The target is an SmpA/OmlA domain-containing lipoprotein from Xanthomonadaceae. Its site is a largely hydrophobic surface of strands and flanking helices, with polar residues around the rim.

Target sequence: MHRCIGATANAYAAPTAAQLAREMADAVAPSLPMRINQNLTMQTVVAGGNTITYTANFSYTREQMNQVLAQSGKSDAEARAMMRNAAKGGVCAQGPEGRAFVALGGRVRYLYRFVDGSLYETIEVASCD

Starting design, a 63-residue minibinder with three helices: DKLLEKARKLLYDGDLKGFKKARKEFFKELEKEPISMAEYLARAGIANVDYIAYKFDEFIKEN

Co-folded model of the target and the binder:
Amino acid sequence: MHRCIGATANAYAAPTAAQLAREMADAVAPSLPMRINQNLTMQTVVAGGNTITYTANFSYTREQMNQVLAQSGKSDAEARAMMRNAAKGGVCAQGPEGRAFVALGGRVRYLYRFVDGSLYETIEVASCD
Amino acid sequence: DKLLEKARKLLYDGDLKGFKKARKEFFKELEKEPISMAEYLARAGIANVDYIAYKFDEFIKEN
Repeated sequence: MHRCIGATANAYAAPTAAQLAREMADAVAPSLPMRINQNLTMQTVVAGGNTITYTANFSYTREQMNQVLAQSGKSDAEARAMMRNAAKGGVCAQGPEGRAFVALGGRVRYLYRFVDGSLYETIEVASCD
Repeated sequence: DKLLEKARKLLYDGDLKGFKKARKEFFKELEKEPISMAEYLARAGIANVDYIAYKFDEFIKEN
């Protein structure tokens, strides 16, 4: 026995990424769904293996987003890239706790859906370099 | 919950310009509370959901 699976039983034992993800989901489950603002609702936070998945719904439709993007002159690809960049920055620059989760093999996934539940974008942060 | 609500209120009251500052203050207040690493990470993740959407909004409104 060289490396124990299941970690130690003492208070300083490092949790696995899967344990952290499950505990993260459990910590916020009683508060969900949660209206974040007039345009955004936090629907679910779900642990699956080493991955914590945050699912949020915009209050608007795909057609409304397409219209706003067209009027702004911004491409859909640029907008999605901005979201991905913000996601990585948010996880990796928030302090050592976010970096520690990812270093343990954790993955942070963000799903953004329209009001009807159809998917706009999936973002995954699995590395902070 | 109380920290997340505080951040949301600061966003609404301070309009989009103040959001980045409010987010920093939210995380500073969070670090002061004796909560588990899992609870800290979960609350930070929810704040990050809001932040990502804020950056999206900032980008599409920019000219």

All structures are computed, and every change in binding is a prediction rather than a measurement. Each round applies one or more swaps to the best binder so far, called the reference. At the start, binder helix 3 supplies most of the interface, while helices 1 and 2 reach its edges.

Round 1 makes the swap N48->E in helix 3 and comes out far ahead in the prediction. Both side chains lie against target G90 and Y110, and glutamate gives up asparagine's hydrogen bond to Y110. Elsewhere, binder R23 gains a hydrogen bond to target Q94. The new negative charge may help position that arginine, although the contacts do not establish this. E48 is carried forward.

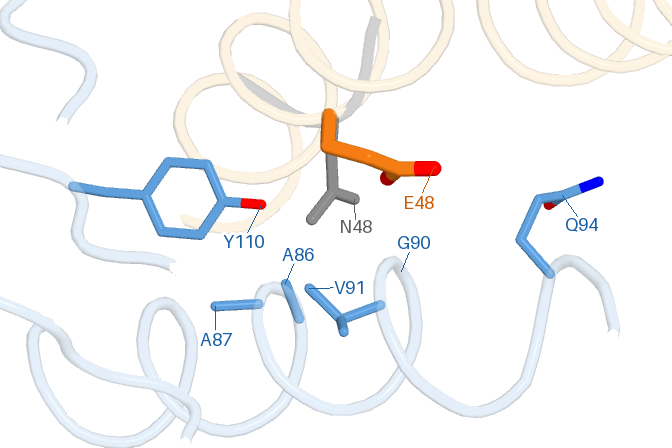
N48->E is shown with the old side chain in gray, the new one in orange, and target residues including G90, Q94 and Y110 in blue. The close-ups each come from a single predicted structure, whose polar contacts are dashed; the description keeps to bonds found in a majority of the models.

Round 2 pairs E31->P in helix 2 with F56->Y in helix 3, and the prediction puts it far behind the reference. Binder E31 has no steady target contact, whereas F56 sits among target M65, A79, M83 and Y120. The variant cannot be placed reliably on the target. Proline may break the helix, or the added hydroxyl may be costly to bury among hydrophobic neighbors.

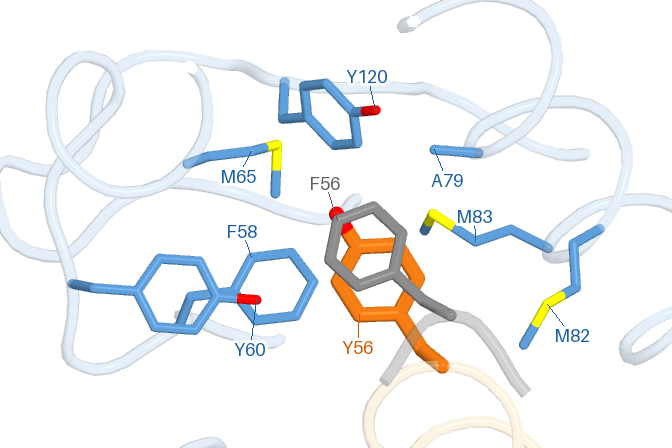
F56->Y is shown among target M65, A79, M83 and Y120.

In round 3, L41->F alone falls far behind in the prediction. This helix 3 leucine fits against target M24, E97 and F101, and with phenylalanine no dependable pose emerges. Both are hydrophobic, so the larger, flatter ring is probably the problem.

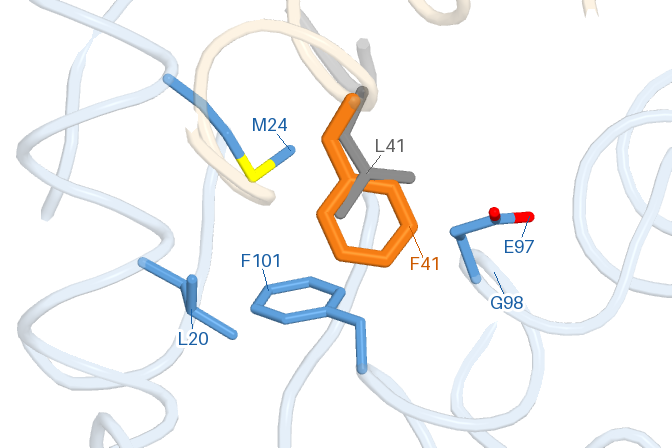
L41->F appears beside target M24, E97 and F101.

Round 4 combines I52->Y and A53->W in helix 3 and is predicted to be far behind. Binder I52 nestles among target M83, A86, A87, Y110 and Y112, while A53 meets target L40. The variant's placement is uncertain. Two bulky aromatics plausibly overfill this closely fitted stretch, though either could be responsible.

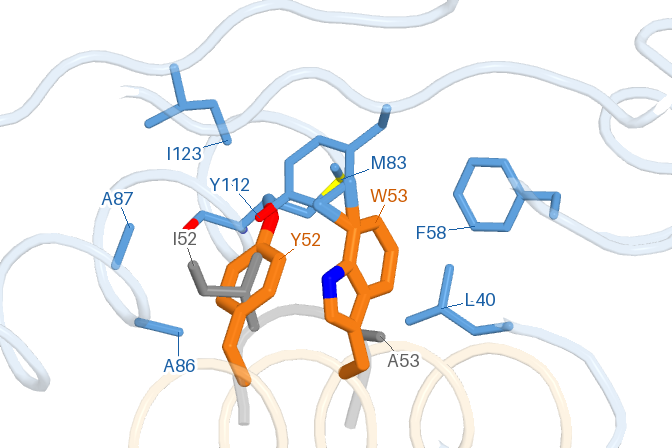
I52->Y and A53->W are drawn with target L40, M83, A87 and Y112.

With Y12->F in helix 1 and M37->S in helix 3, round 5 comes out ahead in the prediction. Binder Y12 only grazes target I36 and N37, but F12 rests against target R35, N37 and Q38 and makes a backbone hydrogen bond to Q38. Serine trades methionine's contacts with target L20, E97, A100 and F101 for one with I5. Elsewhere, binder R8 and L11 gain contacts with target I36 and N37, while binder E48 leaves target Y110. Losing the hydroxyl may let the ring settle closer, but neither swap is tested alone. Both enter the reference.

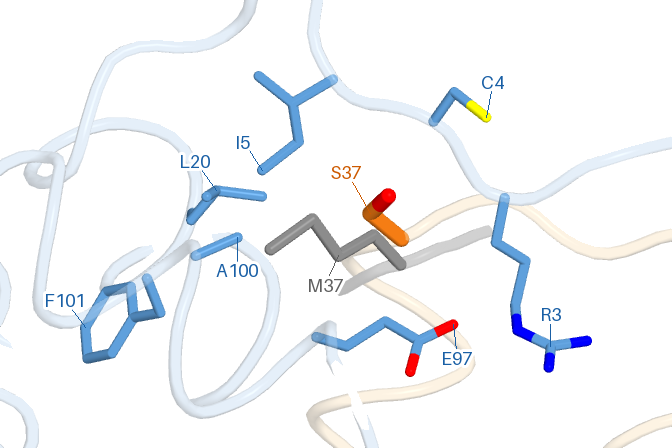
M37->S is shown with target I5, L20, E97, A100 and F101.

Round 6 introduces G45->A in helix 3, which lands far behind in the prediction. Glycine hardly reaches target Y54; alanine presses against it, and binder V49 loses its own contact with that ring. Alanine usually stabilizes a helix, but here its methyl group may act as a wedge between helix and target.

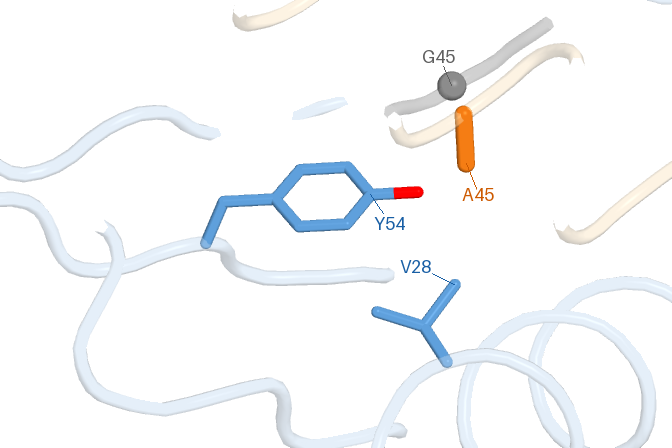
G45->A is drawn next to target V28 and Y54.

The prediction for round 7, with R23->I in helix 2 and L41->P and D57->G in helix 3, is far behind the reference. Binder R23 and D57 hydrogen-bond to target Q94 and N37, respectively, and L41 touches target L20, M24 and E97. No reliable complex results. Removing both polar side chains could contribute, as could weakening the main helix with proline and glycine.

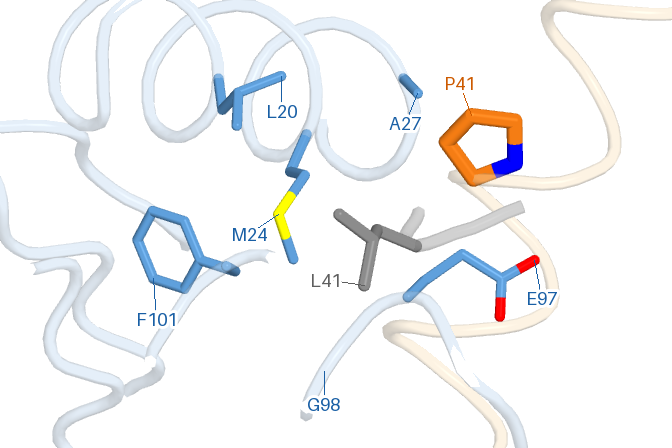
L41->P appears among target L20, M24, E97 and F101.

Round 8 brings together L11->R in helix 1 and E48->A and D50->N in helix 3, ending far behind in the prediction. In the reference, these positions touch target N37, G90 and, faintly, I36. The variant has no trustworthy pose to compare. All three swaps make the binder more positive, which may upset its charge balance, but the cause is unresolved.

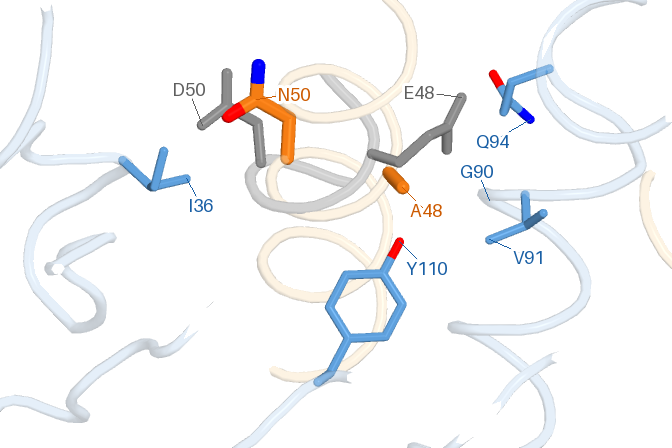
E48->A and D50->N are shown with target I36, G90, Q94 and Y110.

In round 9, L10->A and F12->Y in helix 1, with S37->L in helix 3, leave the design far behind in the prediction. The binder shifts on the target. Tyrosine merely brushes target N37, losing phenylalanine's hold on R35 and Q38, and leucine loses serine's contact with target I5. Binder position 10 has no steady contact either way. This fits a preference for phenylalanine at binder position 12 without isolating it.

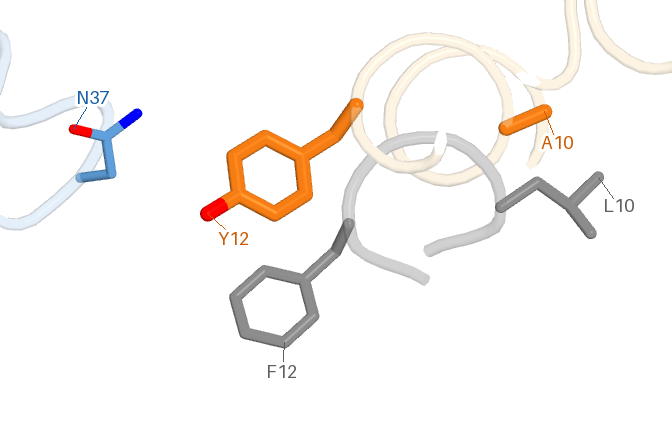
F12->Y and L10->A are shown with target N37, the old binder laid onto the new pose.

Round 10 tests A38->I near the start of helix 3, and it comes out far behind in the prediction. Alanine sits against target E23, whereas the isoleucine variant finds no well-defined placement. A branched hydrophobic side chain may be too bulky beside this charged residue.

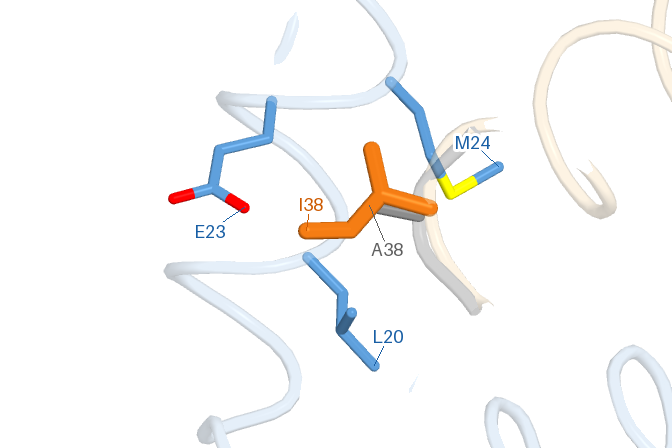
A38->I is drawn beside target L20, E23 and M24.

F27->L in helix 2, the only swap of round 11, trails far behind in the prediction. Phenylalanine lies against target Q94, and with leucine the pose becomes uncertain. A flat ring may cover the glutamine amide, or support the binder's own fold, better than an aliphatic side chain.

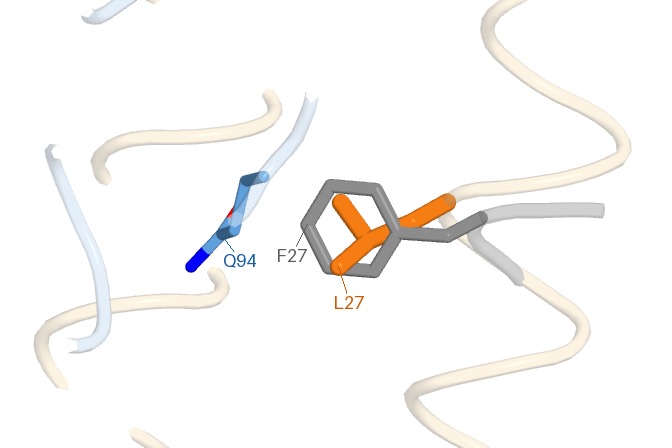
F27->L appears next to target Q94.

Round 12 applies F27->Y in helix 2 with A38->P and E48->Y in helix 3, and the prediction places it far behind. The original residues meet target Q94, E23 and G90, respectively; their replacements cannot be located with confidence. Proline may distort the start of the helix, or tyrosine may crowd target G90, but no single swap can be blamed.

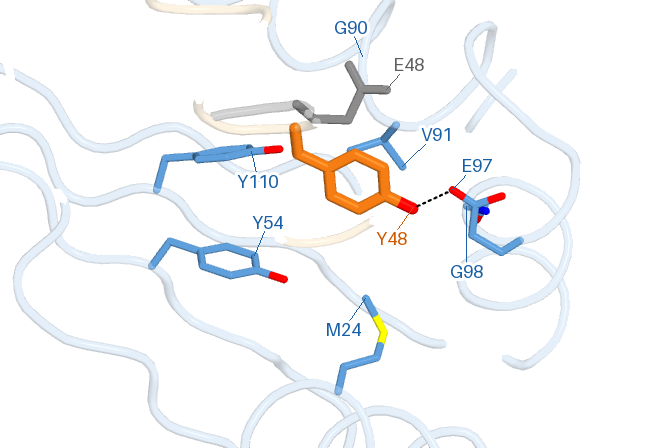
E48->Y is shown near target G90, V91, E97 and Y110.

Round 13, comprising L30->K in helix 2, I35->T in the following loop and F59->N in helix 3, finishes far behind in the prediction. Binder L30 and I35 contact target R3, and F59 spreads across target K74, E78, A79 and M82. The variant lacks a reliable pose. Each swap turns a hydrophobic residue polar, and asparagine seems a poor substitute for the ring's broad surface.

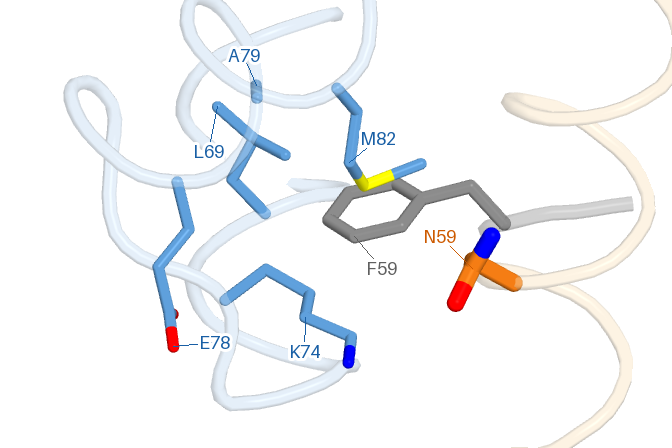
F59->N is drawn among target K74, E78, A79 and M82.

In round 14, R8->K in helix 1 joins I52->V and F56->W in helix 3, and the design drops far behind in the prediction. Binder R8 lies along target M34 and I36, while I52 and F56 fill adjoining hydrophobic patches around target M83. No convincing complex is found. Each swap keeps its chemical class, suggesting that size and shape matter: valine could leave a gap, and tryptophan could crowd its neighbors.

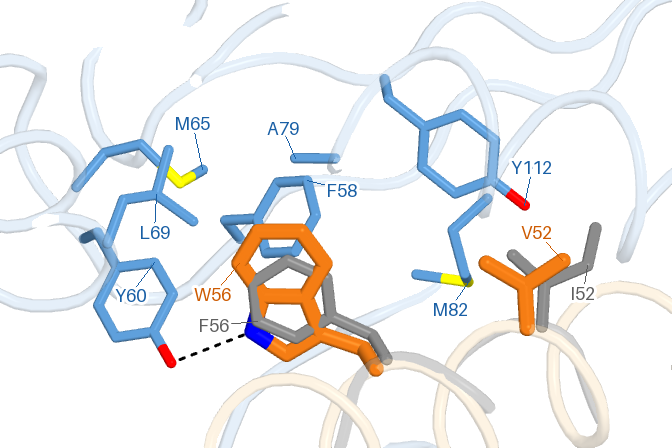
F56->W and I52->V appear with target F58, M65, M82 and Y112.

Round 15 makes only R23->T in helix 2 and is far behind in the prediction. Arginine hydrogen-bonds to target Q94, and the threonine variant cannot be positioned dependably. Threonine is probably too short to reach that glutamine and is also less suited to a helix.

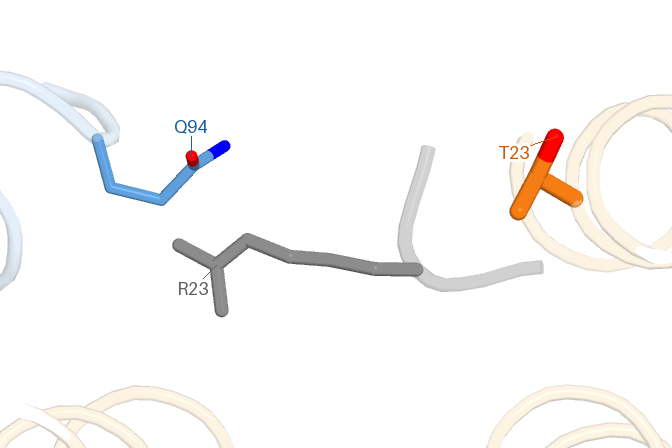
R23->T is shown with target Q94, the variant laid onto the earlier design's pose.

Round 16 combines F27->Y and E31->R in helix 2 with D50->M in helix 3 and moves ahead in the prediction. Tyrosine keeps the ring contact with target Q94. Binder E31 has a salt bridge to target R3 but sits near the like-charged target E97; arginine instead hydrogen-bonds to the backbone of target Q94. Methionine settles against target I36, which aspartate scarcely reaches. Elsewhere, binder R8 gains a hydrogen bond to the backbone of target R35, and binder R23 loses its bond to target Q94, so that bond is apparently dispensable here. Less repulsion and better hydrophobic packing are both plausible explanations. All three swaps are carried forward.

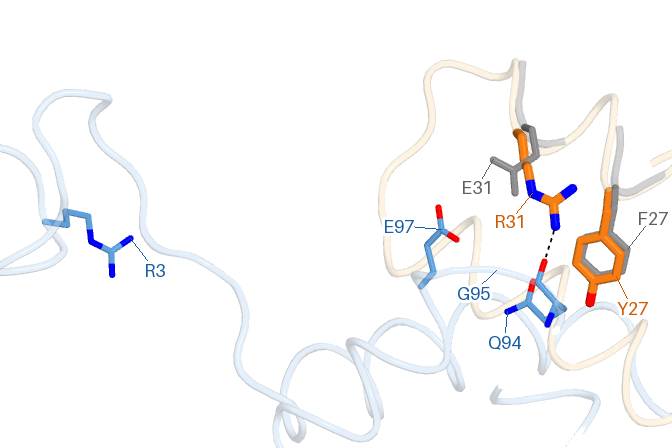
E31->R and F27->Y are drawn with target R3, Q94, G95 and E97.

With F12->M in helix 1 and L41->I in helix 3, round 17 comes out far behind in the prediction. Methionine retains the contacts with target R35, N37 and Q38 and adds a backbone hydrogen bond to Q38 that the current reference lacks. Isoleucine keeps target M24 and E97 but loses F101. Branching nearer the backbone may spoil leucine's fit, but these modest contact changes do not explain so large a setback.

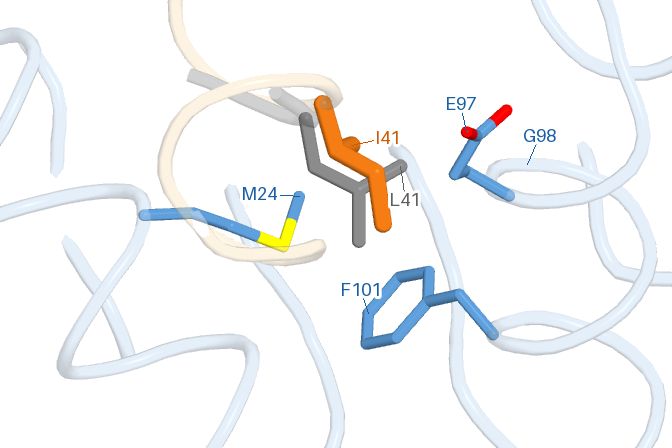
L41->I appears beside target M24, E97, G98 and F101.

The best design is that of round 16, far ahead of the start in the prediction. It carries Y12->F, F27->Y, E31->R, M37->S, N48->E and D50->M.

Final sequence: DKLLEKARKLLFDGDLKGFKKARKEFYKELRKEPISSAEYLARAGIAEVMYIAYKFDEFIKEN

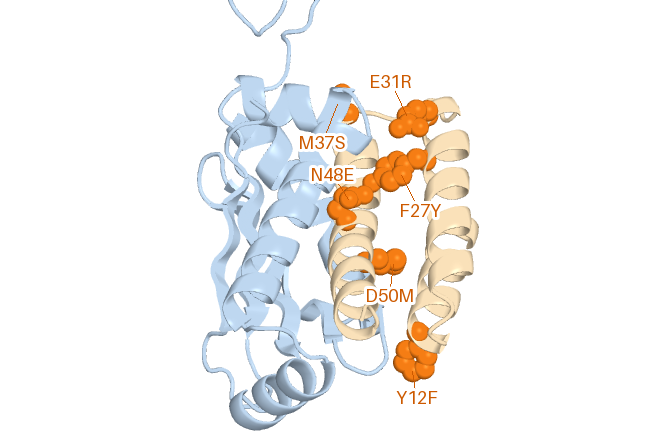
The whole final complex is shown with the target in pale blue, the binder in pale orange, and side chains that differ from the start as orange spheres.

Against this target, the predictions favor a long helix with a closely fitted hydrophobic face. Binder L41 meets target M24 and F101; binder I46, V49 and M50 cover the strands around target I36 and M42; and binder I52, F56 and F59 follow the target helix bearing M82, M83 and A86. Single swaps give the clearest guidance, supporting leucine at binder position 41, small residues at 38 and 45 (alanine and glycine), glutamate over asparagine at 48, arginine over threonine at 23, and an aromatic ring over leucine at 27.

Combined swaps lend less direct support to binder F12 against target R35, N37 and Q38, binder R31 by the backbone of target Q94, and binder S37 and M50. The predictions disfavor extra bulk where helix 3 runs close to the target, even a single methyl group. More tentatively, they also disfavor prolines in the helices and the resizing or polar replacement of the hydrophobic anchors.